# Mutating a minibinder against the 3-isopropylmalate dehydratase small subunit

The binder covers a surface of the 3-isopropylmalate dehydratase small subunit made of helices and their neighbouring loops. One side carries arginines and acidic residues, while the other is rich in leucine, isoleucine, proline and aromatic rings. The 77-residue minibinder lies across it with its third and fourth helices.

Target sequence: MMRGRVHKYARDNIDTDVIIPGPYLKIMDHNELAKHAMEGIDREFVKKVKKGDFILAGRNFGCGSSREHAPIALSYAGISAVLALSFARIFYRNAVDGAYLLPIEIGEDAYNEIEDGDELEIDIERNEVRNISKGKVYAMKPFPPLIKRIVDAGGLFNYTPE

Starting binder: RVRELMREEAEKDPDLAELLEAYEKGEDLSEEEENLGIVFEMIEEQFGESPEDYEEMIRAHVRAVLREYKKVKRRRQ

All structures and binding outcomes here are computer predictions, not measurements. Each candidate is made from and compared with the baseline, the best design so far.

## Candidate 1

With E to F at position 34 and F to V at position 47, the binder is predicted to grip the target far worse. In the baseline, these helix 3 residues supply a salt bridge to target R89 and a ring against target F157, respectively. The candidate cannot be placed reliably on the target, and either mutation could be responsible.

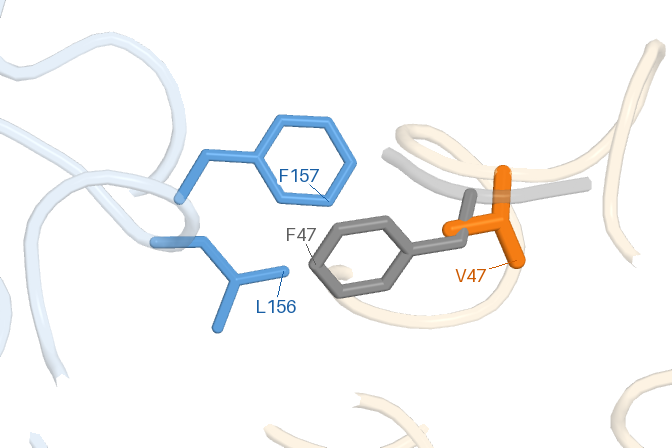
F to V at binder position 47 near target L156 and F157, with the old side chain gray, the new one orange and target residues blue. In every panel, a dashed line is a polar contact in that particular model; some don't hold up in repeat predictions, and the text doesn't count them.

## Candidate 2

E to H at position 45 is likely an improvement. The glutamate, on helix 3, forms a salt bridge with target R93. Histidine instead rests against that arginine and hydrogen-bonds to target E68, which may outweigh the loss of the bridges from binder E45 and E41 to target R93. H45 joins the baseline.

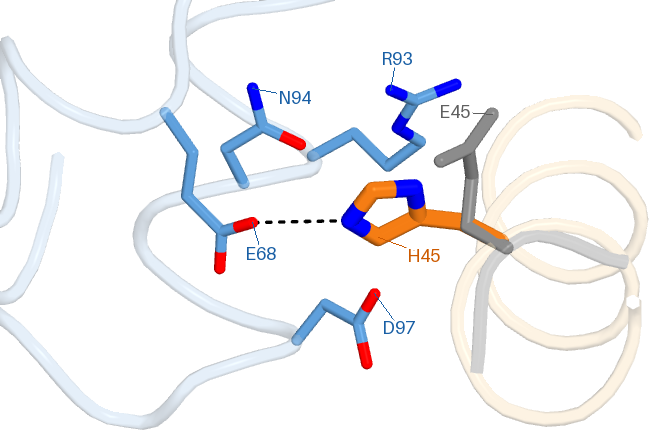
E to H at binder position 45, with target E68, R93, N94 and D97.

## Candidate 3

If H to D at position 45 and A to W at position 64 are introduced, binding is expected to weaken sharply. Aspartate replaces the ring that meets target E68 and R93, and tryptophan adds bulk where helix 4 touches target P161. Charge repulsion and crowding are both plausible, but no dependable structure emerges to tell them apart.

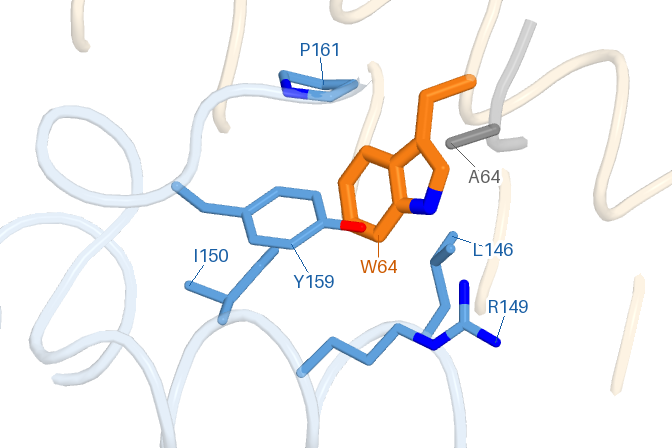
A to W at binder position 64, with target L146, R149, I150, Y159 and P161.

## Candidate 4

The predicted outcome of A to V at position 64 is a loss of binding. Valine keeps the contact with target P161 and, along with binder E68, reaches target L146. However, binder V65 leaves that leucine, and binder H61 loses its hydrogen bond to the backbone of target Y159. Even modest extra bulk may disturb the seating of helix 4.

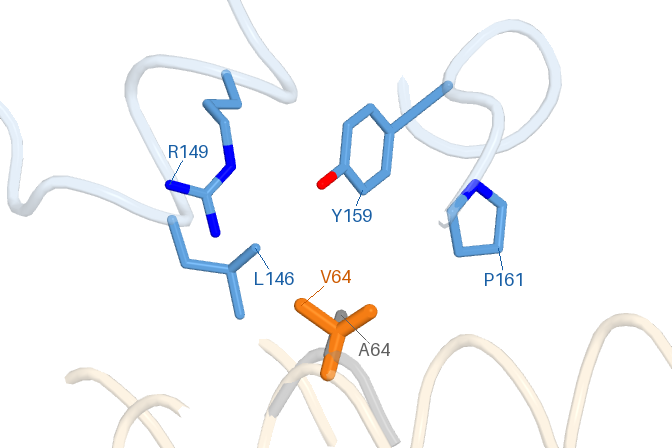
A to V at binder position 64, with target L146, R149, Y159 and P161.

## Candidate 5

With M to E at position 57 and E to Y at position 68, the modelled grip is worse. On helix 4, M57 grazes target F157, whereas E57 finds no lasting partner. Position 68 trades a salt bridge with target R149 for contact with target P145. Binder H61 again loses its hydrogen bond, and binder I38 leaves target R93. The two mutations' effects cannot be separated.

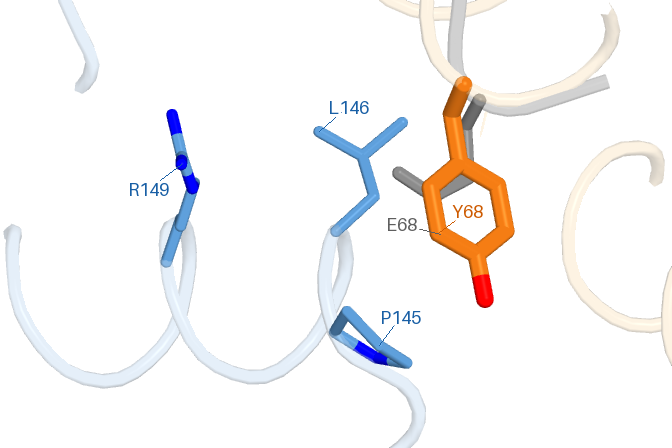
E to Y at binder position 68, with target P145, L146 and R149.

## Candidate 6

H to Y at position 45 is likely a wash. Tyrosine preserves the hydrogen bond to target E68 and leans on that residue instead of target R93. Either ring can donate a hydrogen bond, which may be why they serve about equally. The baseline keeps H45.

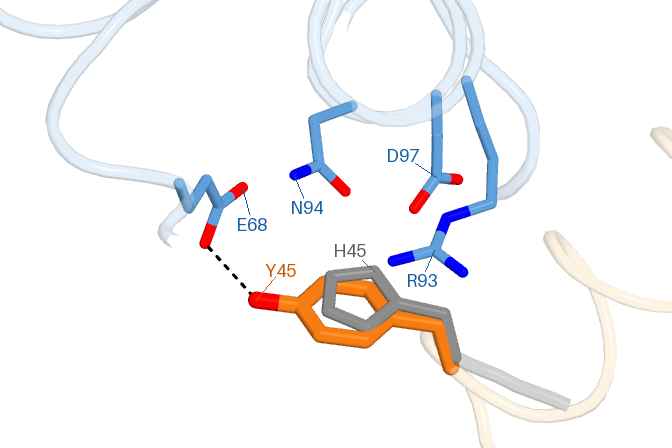
H to Y at binder position 45, with target E68, R93, N94 and D97.

## Candidate 7

If Q to I at position 46 is introduced, binding is expected to improve. This helix 3 position keeps its contacts with target L156 and F157 and adds target D97. Binder H45 now touches and hydrogen-bonds to that aspartate, though binder I38 loses target R93. Isoleucine probably suits the oily leucine and phenylalanine better than a polar amide does. I46 is carried forward.

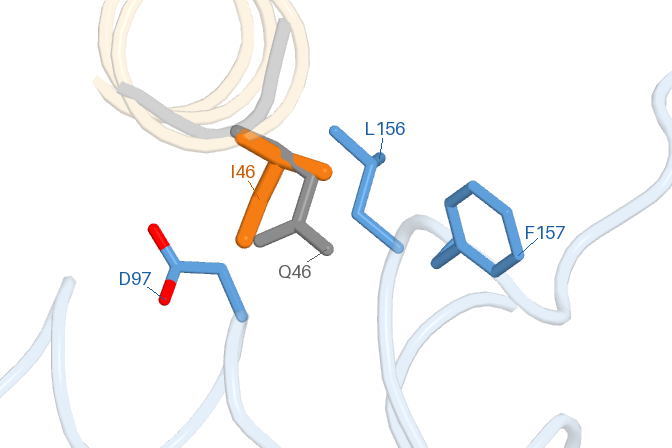
Q to I at binder position 46, with target D97, L156 and F157.

## Candidate 8

The outcome of H to L at position 61 is a computed loss of binding. From helix 4, leucine still meets target L156, Y159 and P161, but its side chain cannot hydrogen-bond to the Y159 backbone. That bond probably matters, although contacts from binder H45 to target D97 and binder A64 to target P161 also disappear.

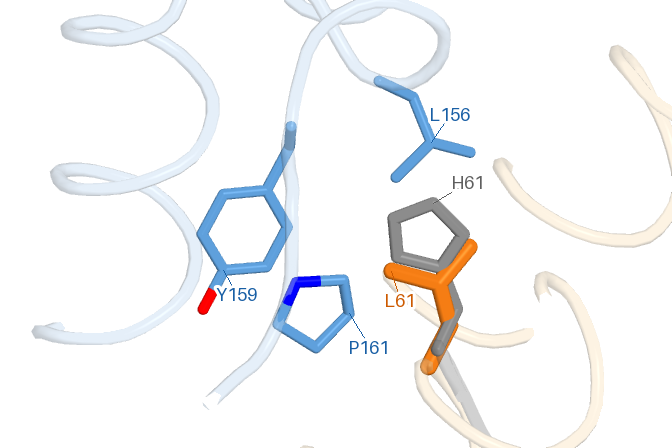
H to L at binder position 61, with target L156, Y159 and P161.

## Candidate 9

With I to K at position 46 and H to F at position 61, the predicted grip is far worse. Lysine retains isoleucine's neighbours and adds a salt bridge to target D97. Phenylalanine retains histidine's neighbours but lacks the bond to target Y159. The new bridge apparently cannot offset that loss, the placing of a charge beside nonpolar residues, or both.

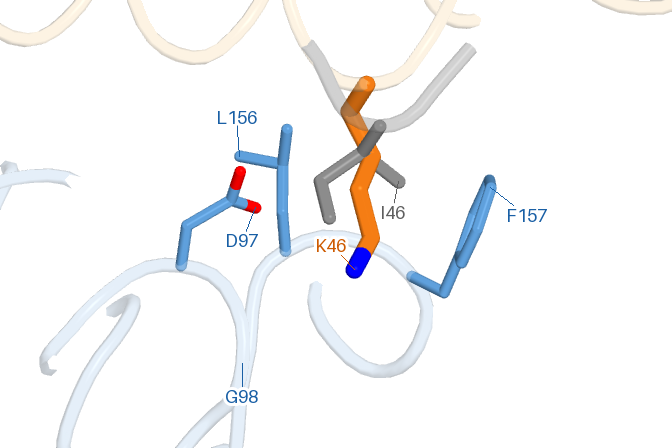
I to K at binder position 46, with target D97, G98, L156 and F157.

## Candidate 10

H to F at position 61 with E to F at position 68 is likely a large setback. The pair removes the side chain that bonds to target Y159 and replaces an acid beside target P145 with a nonpolar ring. The modelled complex is too uncertain to show what either phenylalanine does.

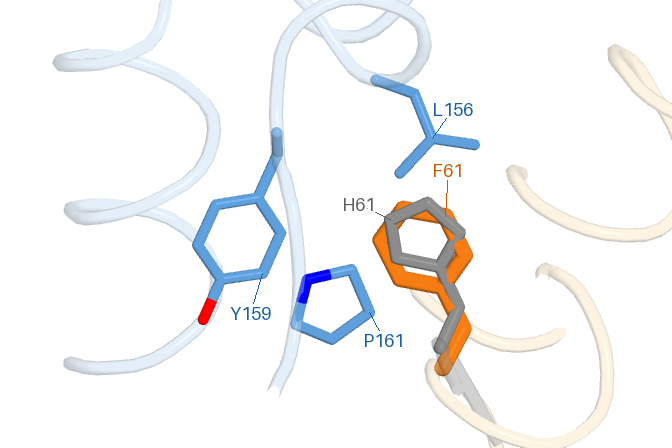
H to F at binder position 61, with target L156, Y159 and P161.

## Candidate 11

If Y to G at position 54 and H to T at position 61 are introduced, binding is predicted to weaken greatly. Y54 reaches target F157 from a binder loop, a contact glycine gives up. The short threonine touches only target Y159, without the hydrogen bond. Both mutations thin the interface, so both may contribute.

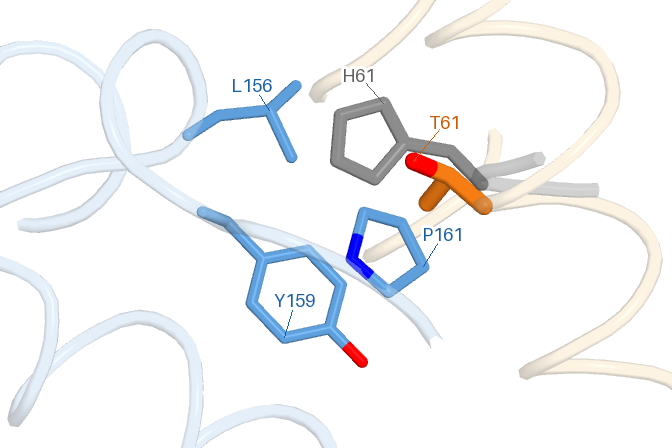
H to T at binder position 61, with target L156, Y159 and P161.

## Candidate 12

The outcome of V to I at position 39 is a large predicted loss of binding. Both side chains project from helix 3 onto target L146, I147 and I150, and binder A64 even gains contact with target L146. The contacts do not explain the result, though the site may be too tight for an extra carbon.

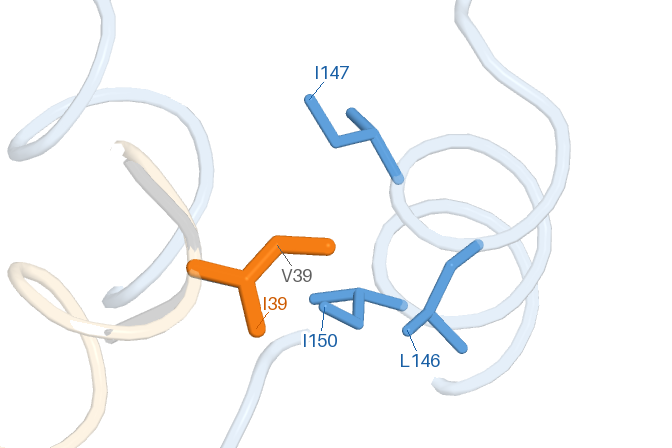
V to I at binder position 39, with target L146, I147 and I150.

## Candidate 13

With I to L at position 46 and E to F at position 68, the binder is expected to grip far worse. Leucine changes the branching beside target D97, L156 and F157, while phenylalanine replaces the glutamate at target P145. No trustworthy arrangement results. Candidate 10 shares F68 and the same uncertainty, but neither candidate isolates that mutation.

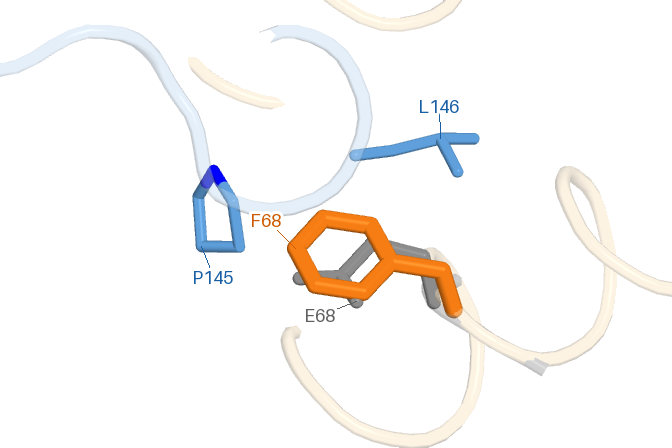
E to F at binder position 68 near target P145 and L146, with the candidate laid onto the earlier design's pose.

## Candidate 14

V to M at position 39 is likely a major setback. Methionine touches target L146 and I150 but misses I147, and binder V65 loses target L146. Together with candidate 12, this suggests a site sized for valine, where being hydrophobic is not enough.

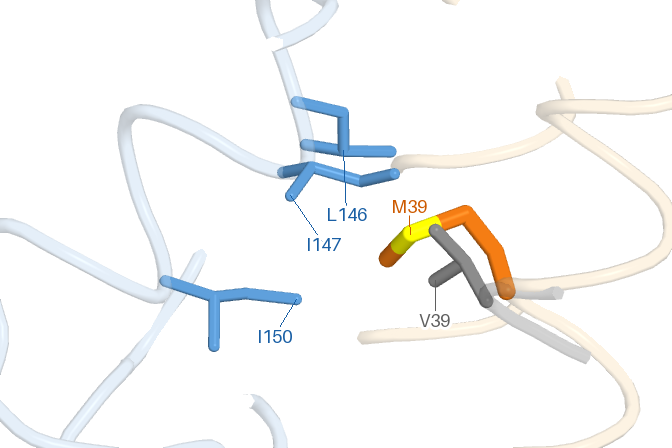
V to M at binder position 39, with target L146, I147 and I150.

## Candidate 15

If I to M at position 38 and S to L at position 50 are introduced, binding is predicted to improve. On helix 3, methionine keeps target R89 and Y92 and adds R93, perhaps because its flexible chain can lie along the arginine's carbon stem. In the loop, leucine brushes target F157, where serine has no regular contact. A backbone hydrogen bond also appears between binder E34 and target R89. Both mutations enter the baseline, their separate shares unknown.

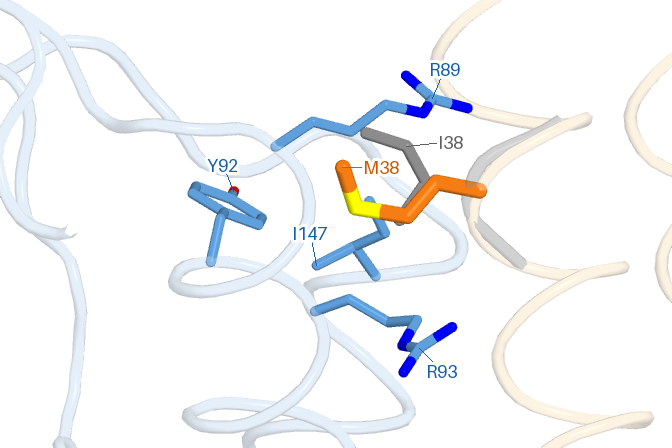
I to M at binder position 38, with target R89, Y92, R93 and I147.

## Candidate 16

The outcome of D to Y at position 28 and A to R at position 60 is a computed gain in binding. Loop position 28 has no persistent target contact before or after. On helix 4, arginine keeps alanine's contact with target P161 and adds a hydrogen bond to its backbone. Binder M42, L50 and M57 also settle against target L156, F157 and T160, respectively. Arginine offers the more visible explanation but is not tested alone. Both mutations are kept.

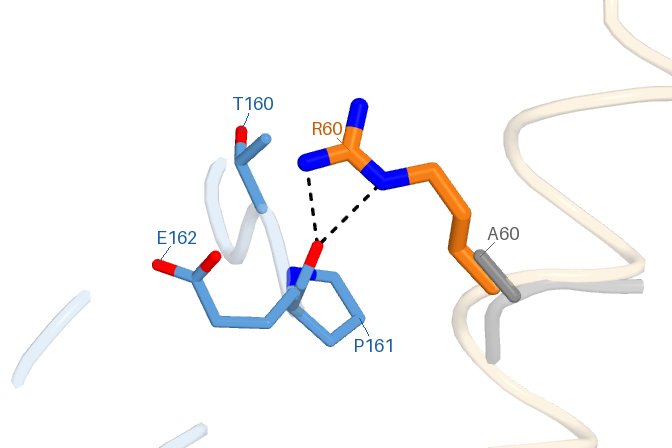
A to R at binder position 60, with target T160, P161 and E162.

## Candidate 17

With I to K at position 46, the modelled grip is far worse. Lysine stays beside target L156 and F157 but loses D97, forming no salt bridge this time. The binder shifts, its M42 and I43 leaving target L156 and its Y54 leaving target F157. This patch seems to tolerate a charge poorly, even with binder H61 present.

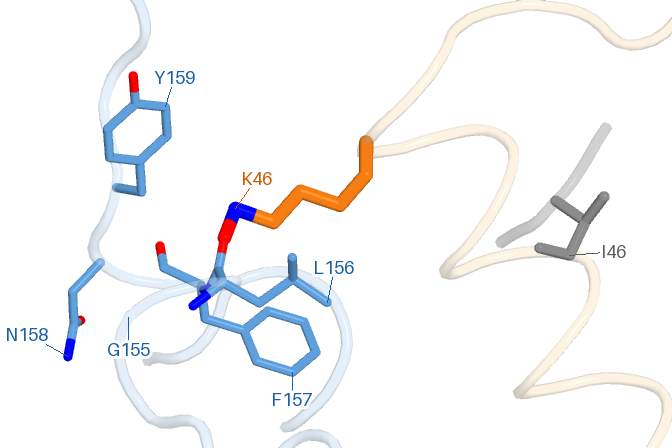
I to K at binder position 46 near target G155 through Y159, with the old binder laid onto the new pose.

## The best design

Candidate 16 is the best overall, with predicted binding far better than the start. It carries D to Y at position 28, I to M at 38, E to H at 45, Q to I at 46, S to L at 50 and A to R at 60.

Final binder: RVRELMREEAEKDPDLAELLEAYEKGEYLSEEEENLGMVFEMIEHIFGELPEDYEEMIRRHVRAVLREYKKVKRRRQ

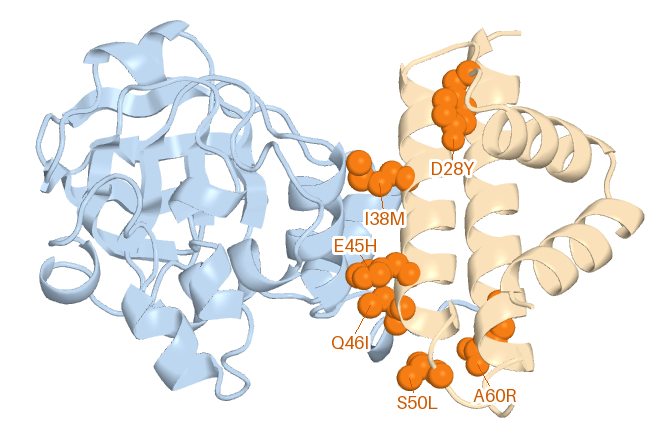
The whole final complex, with the target pale blue, the binder pale orange and side chains that differ from the start as orange spheres.

## What this target wants

The predictions favor a closely fitted nonpolar centre. Binder V39 sits against target L146 and I150, while binder M42, I43, I46, F47, L50 and Y54 cover the patch around target L156 and F157. Valine is preferred at 39, isoleucine at 46, and the small alanine at 64, beside target P161.

Around that centre, they favor hydrogen bonding: histidine at binder position 61 for the backbone of target Y159, and histidine or tyrosine at 45 near the target's acidic residues. Binder M38 and R60 are favored too, each as part of a pair. Binder E31, E34, E41 and E68 supply salt bridges to target K141, R89 and R149, though none is tested alone.

The predictions argue against larger side chains at binder positions 39 and 64, lysine at 46, and replacements at 61 that give up its hydrogen bond. Aromatic residues at binder position 68 also look unfavorable, but that evidence comes only from paired mutations.